User: A leucine on one of the target's helices sits among side chains from my nanobody's framework, CDR1 and CDR3. The target is a carboxypeptidase regulatory-like domain-containing protein from Betaproteobacteria.

Target: MIAAAIAASSLALSLNAFATPASHLPPIHRQGEVSYLSGGVGLSESDAIRHVAKAYPLELEFVLKAKPKAEYLANVKVQIKNAHDKTMLKTTATGPFLLAKLPAGKYTVIANREGMVRHRQVEIAASGHRRVVFEWTS

Starting binder: QVQLQESGGGLVQAGGSLRLSCAASGTIFGISIMGWYRQAPGKERELVAGINDEGITFYADSVKSRFTISRDNAKNTVYLQMNSLKPEDTAVYYCAAVKSGRIYYDYWGQGTQVTVSS

Computed backbone of the complex, before any changes:
């Protein structure tokens, strides 16, 4: 009979061995006049994105309204079109967040999750921050 | 300083279930996200599940629908309910926490072994 070989030892040592002093942002990409990053899979990456989001004109979040708690979604296809219906960005969000820097103007943001499409009109000012949350129910 | 104490690991047959717990203590104010990573021998540490201070969860694809993360704010404890366990779930499971602020801190528990026999 193997009693629980409880590793009830060495508390202090283990805590320090795994602490890290830094978190990570995902890489920044560029399509034409739009620079963006996407990610937030992982505790540190998610926190890092949330901290810098206010420095971006546009923040997109993708959420499933599940019970009992909402769940972040990844792999949402994103398209951003300007007022002249020109595509400014077309990418797949690699995590539940997408932060974008783009010129001031009016835009249509299109989020496609597995064929379930959402549209949001947004106006981007020369300064400031706009947060858009896309929600799906299933 | 945040201390994370894991419990609930052990040996289980494939198809079985385990529930991991991670209690946070110390200077816990400002923890923005808690969650679980795992590392099998010879492999890189990988995210399993997380839950943020708004209660929104996220999961690795490999555990989606089988694992459920939850949080008891009164006890400063997060749980990982692991159902339908497979031998590939065998790993050391680490609780992790990120404290919100301008200095990005990651805190880690010492790990709890989960072994799933076939």
């Amino acid at each position: 009979m193997i009693a629980a070989a409880i590793a009830a030892s060495s508390l202090a040592l283990s805590l320090n061995a795994f602490a890290t002093p830094a978190s990570h942002l995902p890489p920044i990409h560029r399509q034409g006049e739009v620079s963006y990053l996407s990610g937030g899979v992982g505790l540190s990456e998610s926190d890092a994105i949330r901290h810098v989001a206010k420095a971006y004109p546009l923040e997109l979040e993708f959420v499933l309204k599940a019970k009992p708690k909402a769940e972040y979604l990844a792999n949402v296809k994103v398209q951003i079109k300007n007022a002249h219906d020109k595509t400014m960005l077309k990418t797949t969000a690699t995590g539940p967040f997408l932060l974008a820097k783009l010129p001031a103007g009016k835009y249509t943001v299109i989020a496609n999750r597995e064929g379930m499409v959402r549209h949001r009109q947004v106006e981007i000012a020369a300064s400031g921050h706009r947060r858009v949350v896309f929600e799906w129910t299933s | 300083q945040v201390q994370l104490q894991e419990s609930g690991g052990g040996l289980v047959q494939a198809g079985g279930s385990l529930r991991l717990s991670c209690a946070a203590s110390g200077t816990i104010f400002g923890i923005s996200i808690m969650g679980w990573y795992r590392q099998a021998p010879g492999k890189e540490r990988e995210l399993v599940a997380g839950i943020n201070d708004e209660g929104i969860t996220f999961y690795a694809d490999s555990v989606k629908s089988r694992f459920t993360i939850s949080r008891d704010n009164a006890k400063n404890t997060v749980y990982l309910q692991m159902n339908s366990l497979k031998p590939e779930d065998t790993a050391v499971y680490y609780c992790a926490a990120v404290k919100s602020g301008r200095i990005y801190y990651d805190y880690w528990g010492q790990g709890t072994q989960v072994t799933v026999s076939s």

Expert: That is target Leu43, numbering sequentially along each chain rather than by an antibody scheme. Its helix also presents Asp47 and Arg50, while the target loop from Lys69 to Tyr72 runs alongside the binder's CDR2. All structures and binding effects here are computed, not measured, and may be mistaken.

User: Is the binder substitution p.Thr57Val a help, a hindrance or neither?

Expert: A large predicted help, so it enters the working design. Thr57 in CDR2 makes backbone hydrogen bonds with target Ala70 and Tyr72. Valine keeps these and also packs against target Lys69 and Glu71. Replacing a hydroxyl with a methyl probably suits the hydrocarbon stems of those charged side chains.

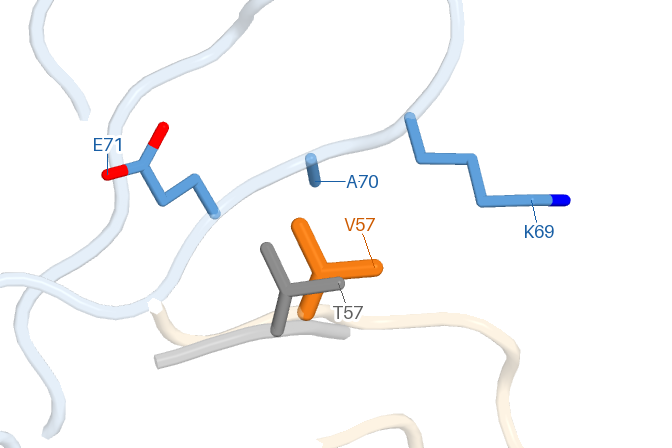
The p.Thr57Val site beside target Lys69, Ala70 and Glu71, with the old side chain gray, the new one orange and target residues blue. Throughout, dashed lines are the polar contacts of just the one model drawn; some don't hold up in repeat predictions, and the text doesn't count them.

User: Does p.Val57Ile with p.Val98Leu cost any binding?

Expert: Yes, predicted binding falls sharply, and both valines stay. Val57 lies against the target loop, and Val98 in CDR3 against target Leu43, Ser44 and Asp47. Larger side chains may crowd these sites, but the variant has no reliable pose, and neither substitution can be blamed alone.

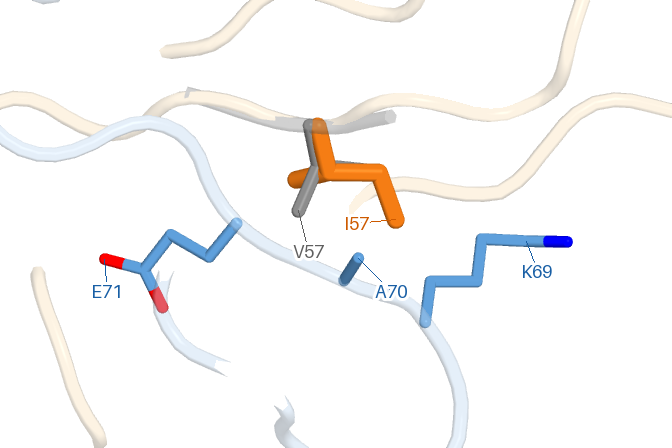
The p.Val57Ile substitution laid onto the earlier pose, near target Lys69, Ala70 and Glu71.

User: Does p.Tyr59Phe with p.Arg102Asn leave binding unchanged?

Expert: No, computed binding goes far down, so neither is kept. Tyr59 in CDR2 rests against target Glu71, while Arg102 in CDR3 has no consistent target partner. The pair removes a hydroxyl and a positive charge, but without a dependable structure it is unclear which matters.

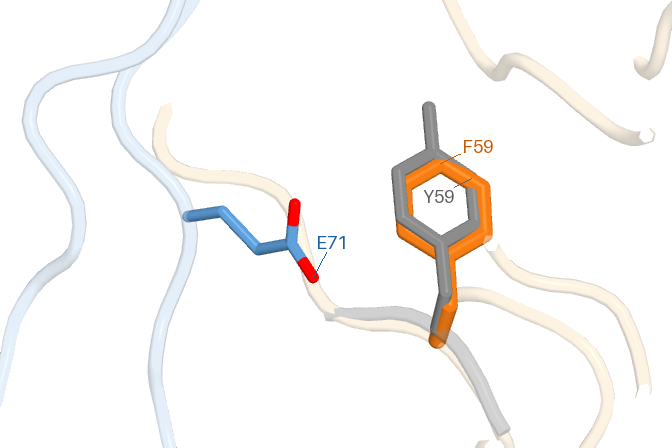
The p.Tyr59Phe substitution overlaid on the earlier pose, beside target Glu71.

User: Is the binder worse after p.Tyr59Glu alone?

Expert: Yes, it is predicted to bind far worse, and Tyr59 stays. No convincing pose emerges. Glutamate removes the ring that met target Glu71 and could repel that residue. Since phenylalanine also appeared in a losing variant, the whole tyrosine may matter, though that trial included another substitution.

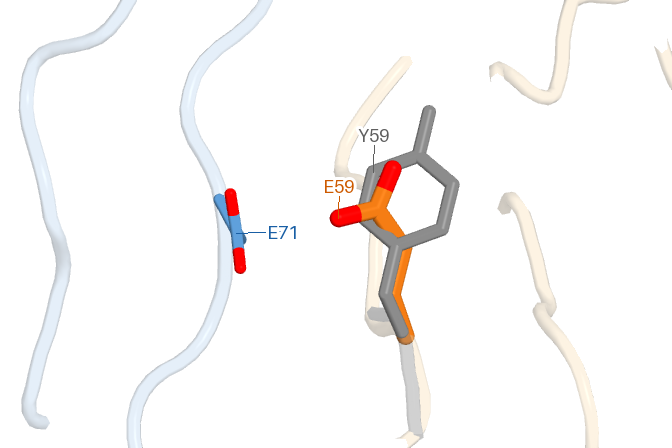
The p.Tyr59Glu substitution on the earlier pose, beside target Glu71.

User: Is p.Tyr105Phe predicted to strengthen or weaken binding?

Expert: To weaken it greatly, so it is dropped. Tyr105 in CDR3 makes no lasting contact with the target, and the variant cannot be placed with confidence. The contacts do not explain this loss.

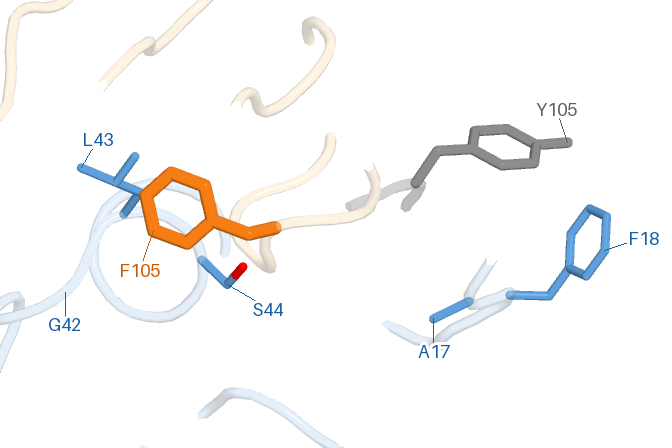
The p.Tyr105Phe substitution on the earlier pose, with target Phe18, Leu43 and Ser44.

User: Where does p.Tyr105Trp stand relative to the working design?

Expert: Far behind in predicted binding, so Tyr105 remains. Again the pose is uncertain. With both a smaller and a larger aromatic faring badly, tyrosine may be supporting the shape of CDR3.

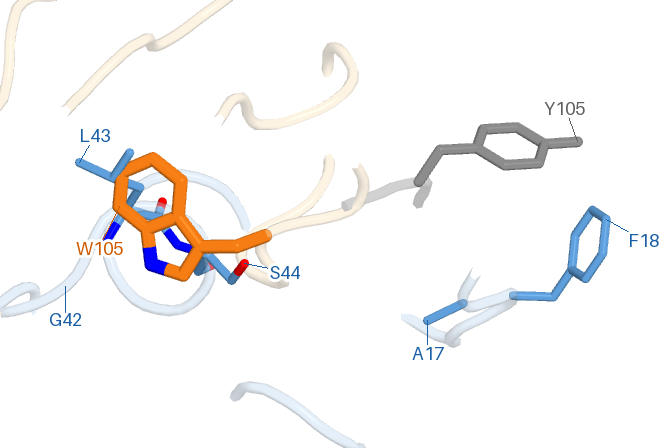
The p.Tyr105Trp substitution on the earlier pose, with target Phe18, Leu43 and Ser44.

User: What is the verdict on p.Ser32Ala with p.Glu54Ser: help, hindrance or neither?

Expert: A large predicted hindrance, and both are discarded. Ser32 in CDR1 hydrogen-bonds to target Asp47, which an alanine side chain cannot do. Glu54 in CDR2 only grazes target Arg50 and Tyr72, though its charge may complement the arginine. Either loss could contribute, and there is no trustworthy pose to consult.

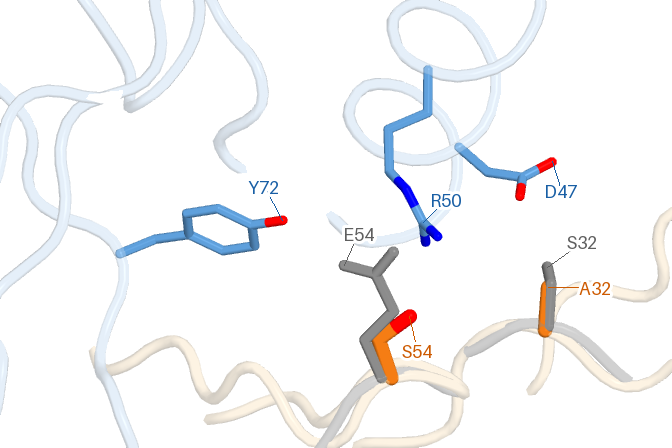
The p.Ser32Ala and p.Glu54Ser substitutions on the earlier pose, with target Asp47, Arg50 and Tyr72.

User: Does p.Tyr104Trp cost us anything?

Expert: Yes, a great deal of modelled binding, so it is not adopted. In the working design, Tyr104 in CDR3 lies against target Asp47, Ala48 and His51, and hydrogen-bonds to the histidine. Tryptophan lacks the hydroxyl and may fit this helix face poorly, although its placement is unresolved.

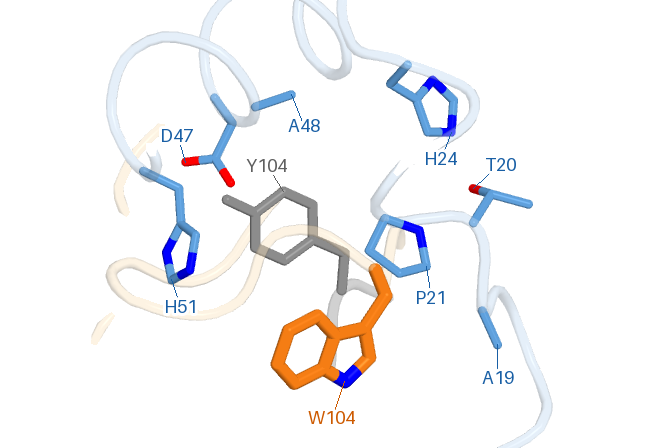
The p.Tyr104Trp site, with target residues including Pro21, Asp47, Ala48 and His51.

User: Does p.Ile103Val leave binding unchanged?

Expert: Yes, predicted binding is about the same, and the working design keeps Ile103. Neither side chain steadily engages the target from this CDR3 position. A hydrogen bond from binder Ser100 to target Asp47 disappears, apparently at little cost.

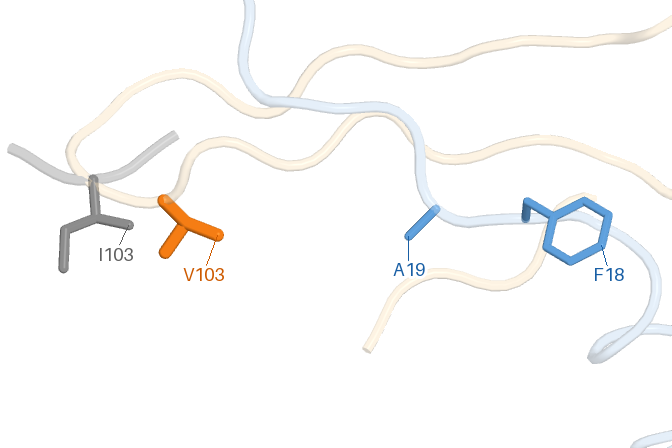
The p.Ile103Val site, with target Phe18 and Ala19.

User: Is the binder worse after p.Val98Leu with p.Asp106Glu?

Expert: Yes, it is expected to bind worse, so both CDR3 substitutions are dropped. Leu98 still meets target Leu43, Ser44 and Asp47, and Glu106 preserves the hydrogen bond to Ser44. However, binder Tyr104 stops packing against target His51. The longer side chains may nudge CDR3, but this trial cannot separate their effects.

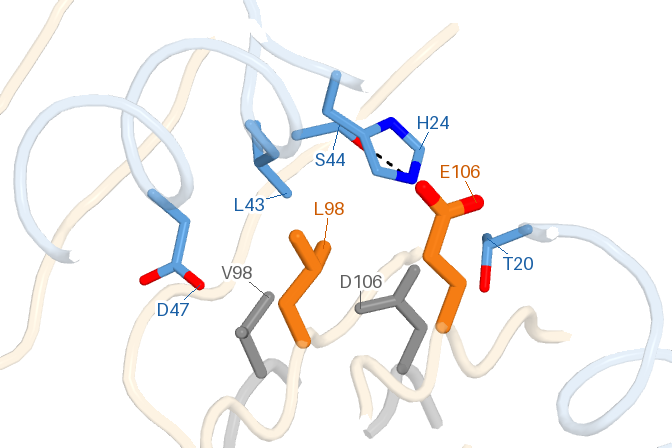
The p.Asp106Glu and p.Val98Leu sites, with target residues including Leu43, Ser44 and Asp47.

User: Should p.Met34Trp strengthen or weaken binding?

Expert: It is predicted to weaken it severely, and Met34 stays. This CDR1 residue only brushes target Leu43. The position usually points into a nanobody's core, so tryptophan might disturb the fold, but no reliable complex is available to support that inference.

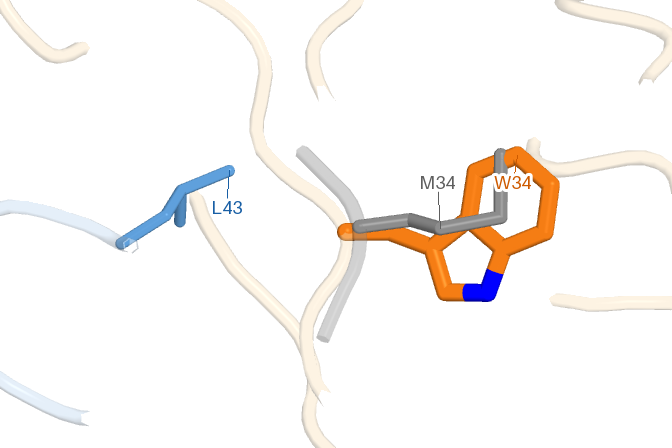
The p.Met34Trp substitution laid onto the earlier pose, near target Leu43.

User: Where does p.Gly55Asp with p.Tyr104Arg stand against the working design?

Expert: Far ahead in predicted binding, and both are carried forward. Gly55 in CDR2 hardly reaches target Lys69 and Ala70, whereas aspartate packs against Lys69 and forms a salt bridge with it. Arg104 gives up tyrosine's contacts with target His51 but still lies against Asp47 and Ala48. It adds a salt bridge to Asp47, plus packing and a backbone hydrogen bond with target Ala22. Each new charge meets an opposite one, which plausibly explains the gain, though this trial cannot divide the credit.

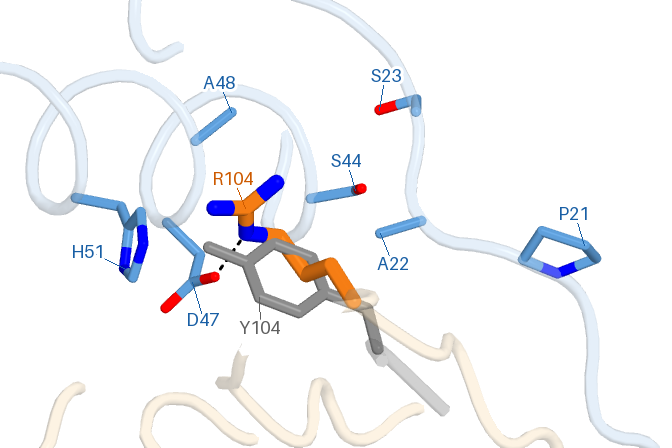
The p.Tyr104Arg site, with target residues including Ala22, Asp47, Ala48 and His51.

User: Is p.Tyr107Leu a help, a hindrance or neither?

Expert: A predicted help, and it joins the working design. Tyr107 in CDR3 touches target Ala19, whereas leucine has no persistent target contact. Binder Arg104 also loses its packing against target Asp47 while keeping the salt bridge. These contacts do not account for the improvement.

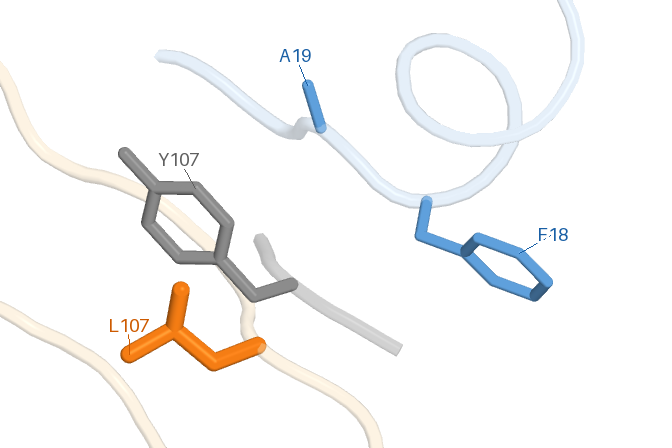
The p.Tyr107Leu site, with target Phe18 and Ala19.

User: Does p.Phe58Val cost any binding?

Expert: Yes, the computed loss is large, so Phe58 stays. Its ring, in CDR2, lies against target Val41 and Tyr72, spanning separate target loops. Valine is probably too short to do the same, and the variant finds no well-defined pose.

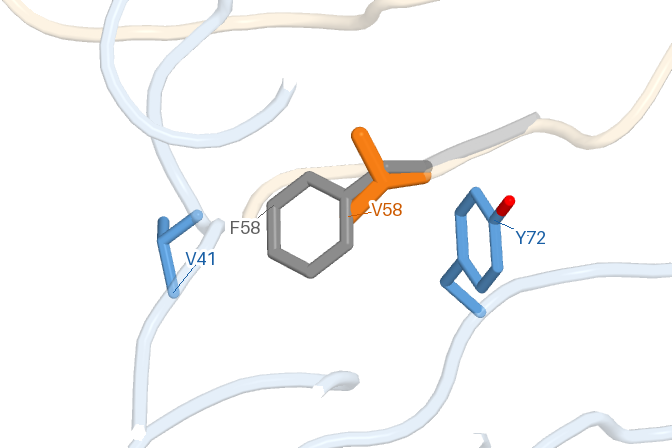
The p.Phe58Val substitution on the earlier pose, with target Val41 and Tyr72.

User: Does the reversion p.Arg104Tyr leave binding unchanged?

Expert: No, predicted binding goes down, and arginine is retained. In the working design, Arg104 contacts target Ala22, Ala48 and His51 and forms the salt bridge with Asp47. Tyrosine packs along that helix and hydrogen-bonds to His51 and, through its backbone, Ala22, but has no charge to offer. The pose shifts, parting binder Leu47 from target Val41 and binder Trp108 from target Phe18. This trial isolates a benefit of arginine, probably its charge pairing.

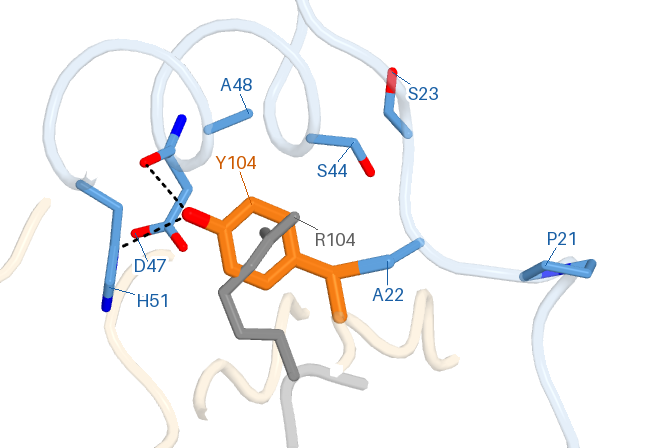
The p.Arg104Tyr site, with target residues including Ala22, Asp47, Ala48 and His51.

User: Is the binder worse after p.Arg104His?

Expert: Yes, modelled binding is far worse, so Arg104 stays. Histidine touches target His51 and replaces the salt bridge to Asp47 with a hydrogen bond, but loses the packing against Ala22 and Ala48. The binder moves, and its Phe58 loses contact with target Tyr72. Shorter and mostly neutral, histidine seems to lack arginine's combination of reach and charge, as do tyrosine and tryptophan.

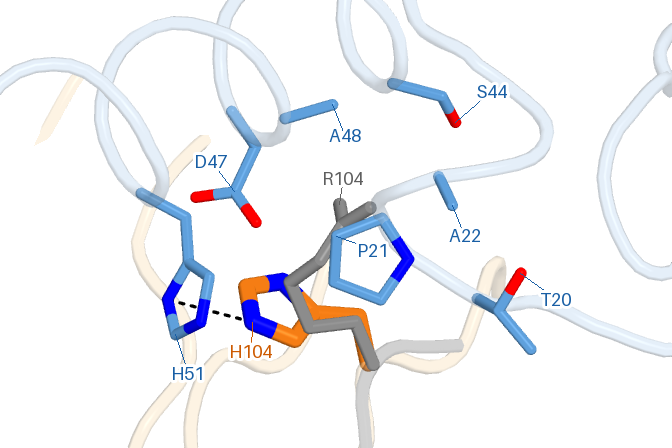
The p.Arg104His site, with target residues including Ala22, Asp47, Ala48 and His51.

User: Which design is best overall?

Expert: The one carrying p.Gly55Asp, p.Thr57Val, p.Tyr104Arg and p.Tyr107Leu. It is predicted to bind far better than the starting binder, with a confidently modelled interface.

Final binder: QVQLQESGGGLVQAGGSLRLSCAASGTIFGISIMGWYRQAPGKERELVAGINDEDIVFYADSVKSRFTISRDNAKNTVYLQMNSLKPEDTAVYYCAAVKSGRIRYDLWGQGTQVTVSS

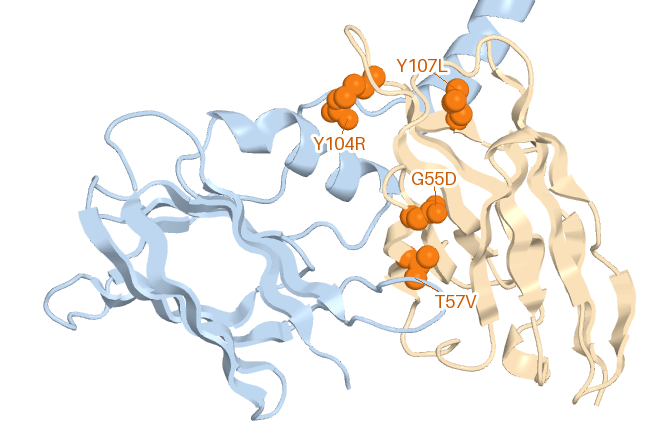
The whole final complex, with the target pale blue, the binder pale orange and side chains that differ from the start as orange spheres.

User: What does this target want from a binder?

Expert: The predictions favor closely fitted nonpolar contacts bordered by complementary charges. Binder Ile33, Tyr37, Leu47 and Val98 surround target Leu43. Along the target loop from Lys69 to Tyr72, the binder does best with backbone pairing and a compact nonpolar side chain at Val57, an aromatic ring at Phe58 and tyrosine at position 59.

Target Asp47 is best met by a long, positive side chain at binder position 104, alongside the hydroxyl of Ser32. Binder Asp53, Glu54 and Asp55 pair with target Arg50, Arg131 and Lys69 respectively, and binder Asp106 hydrogen-bonds to target Ser44, though none of these acidic binder residues is tested alone.

In the binder, the predictions argue against rings at 104, valine at 58, glutamate at 59 and tryptophan at 34. Extra bulk at 57, 98 or 106 is suspect, but only from paired substitutions. They also favor keeping Tyr105 and using Leu107, so a residue with no steady hold on the target should not be assumed free to change.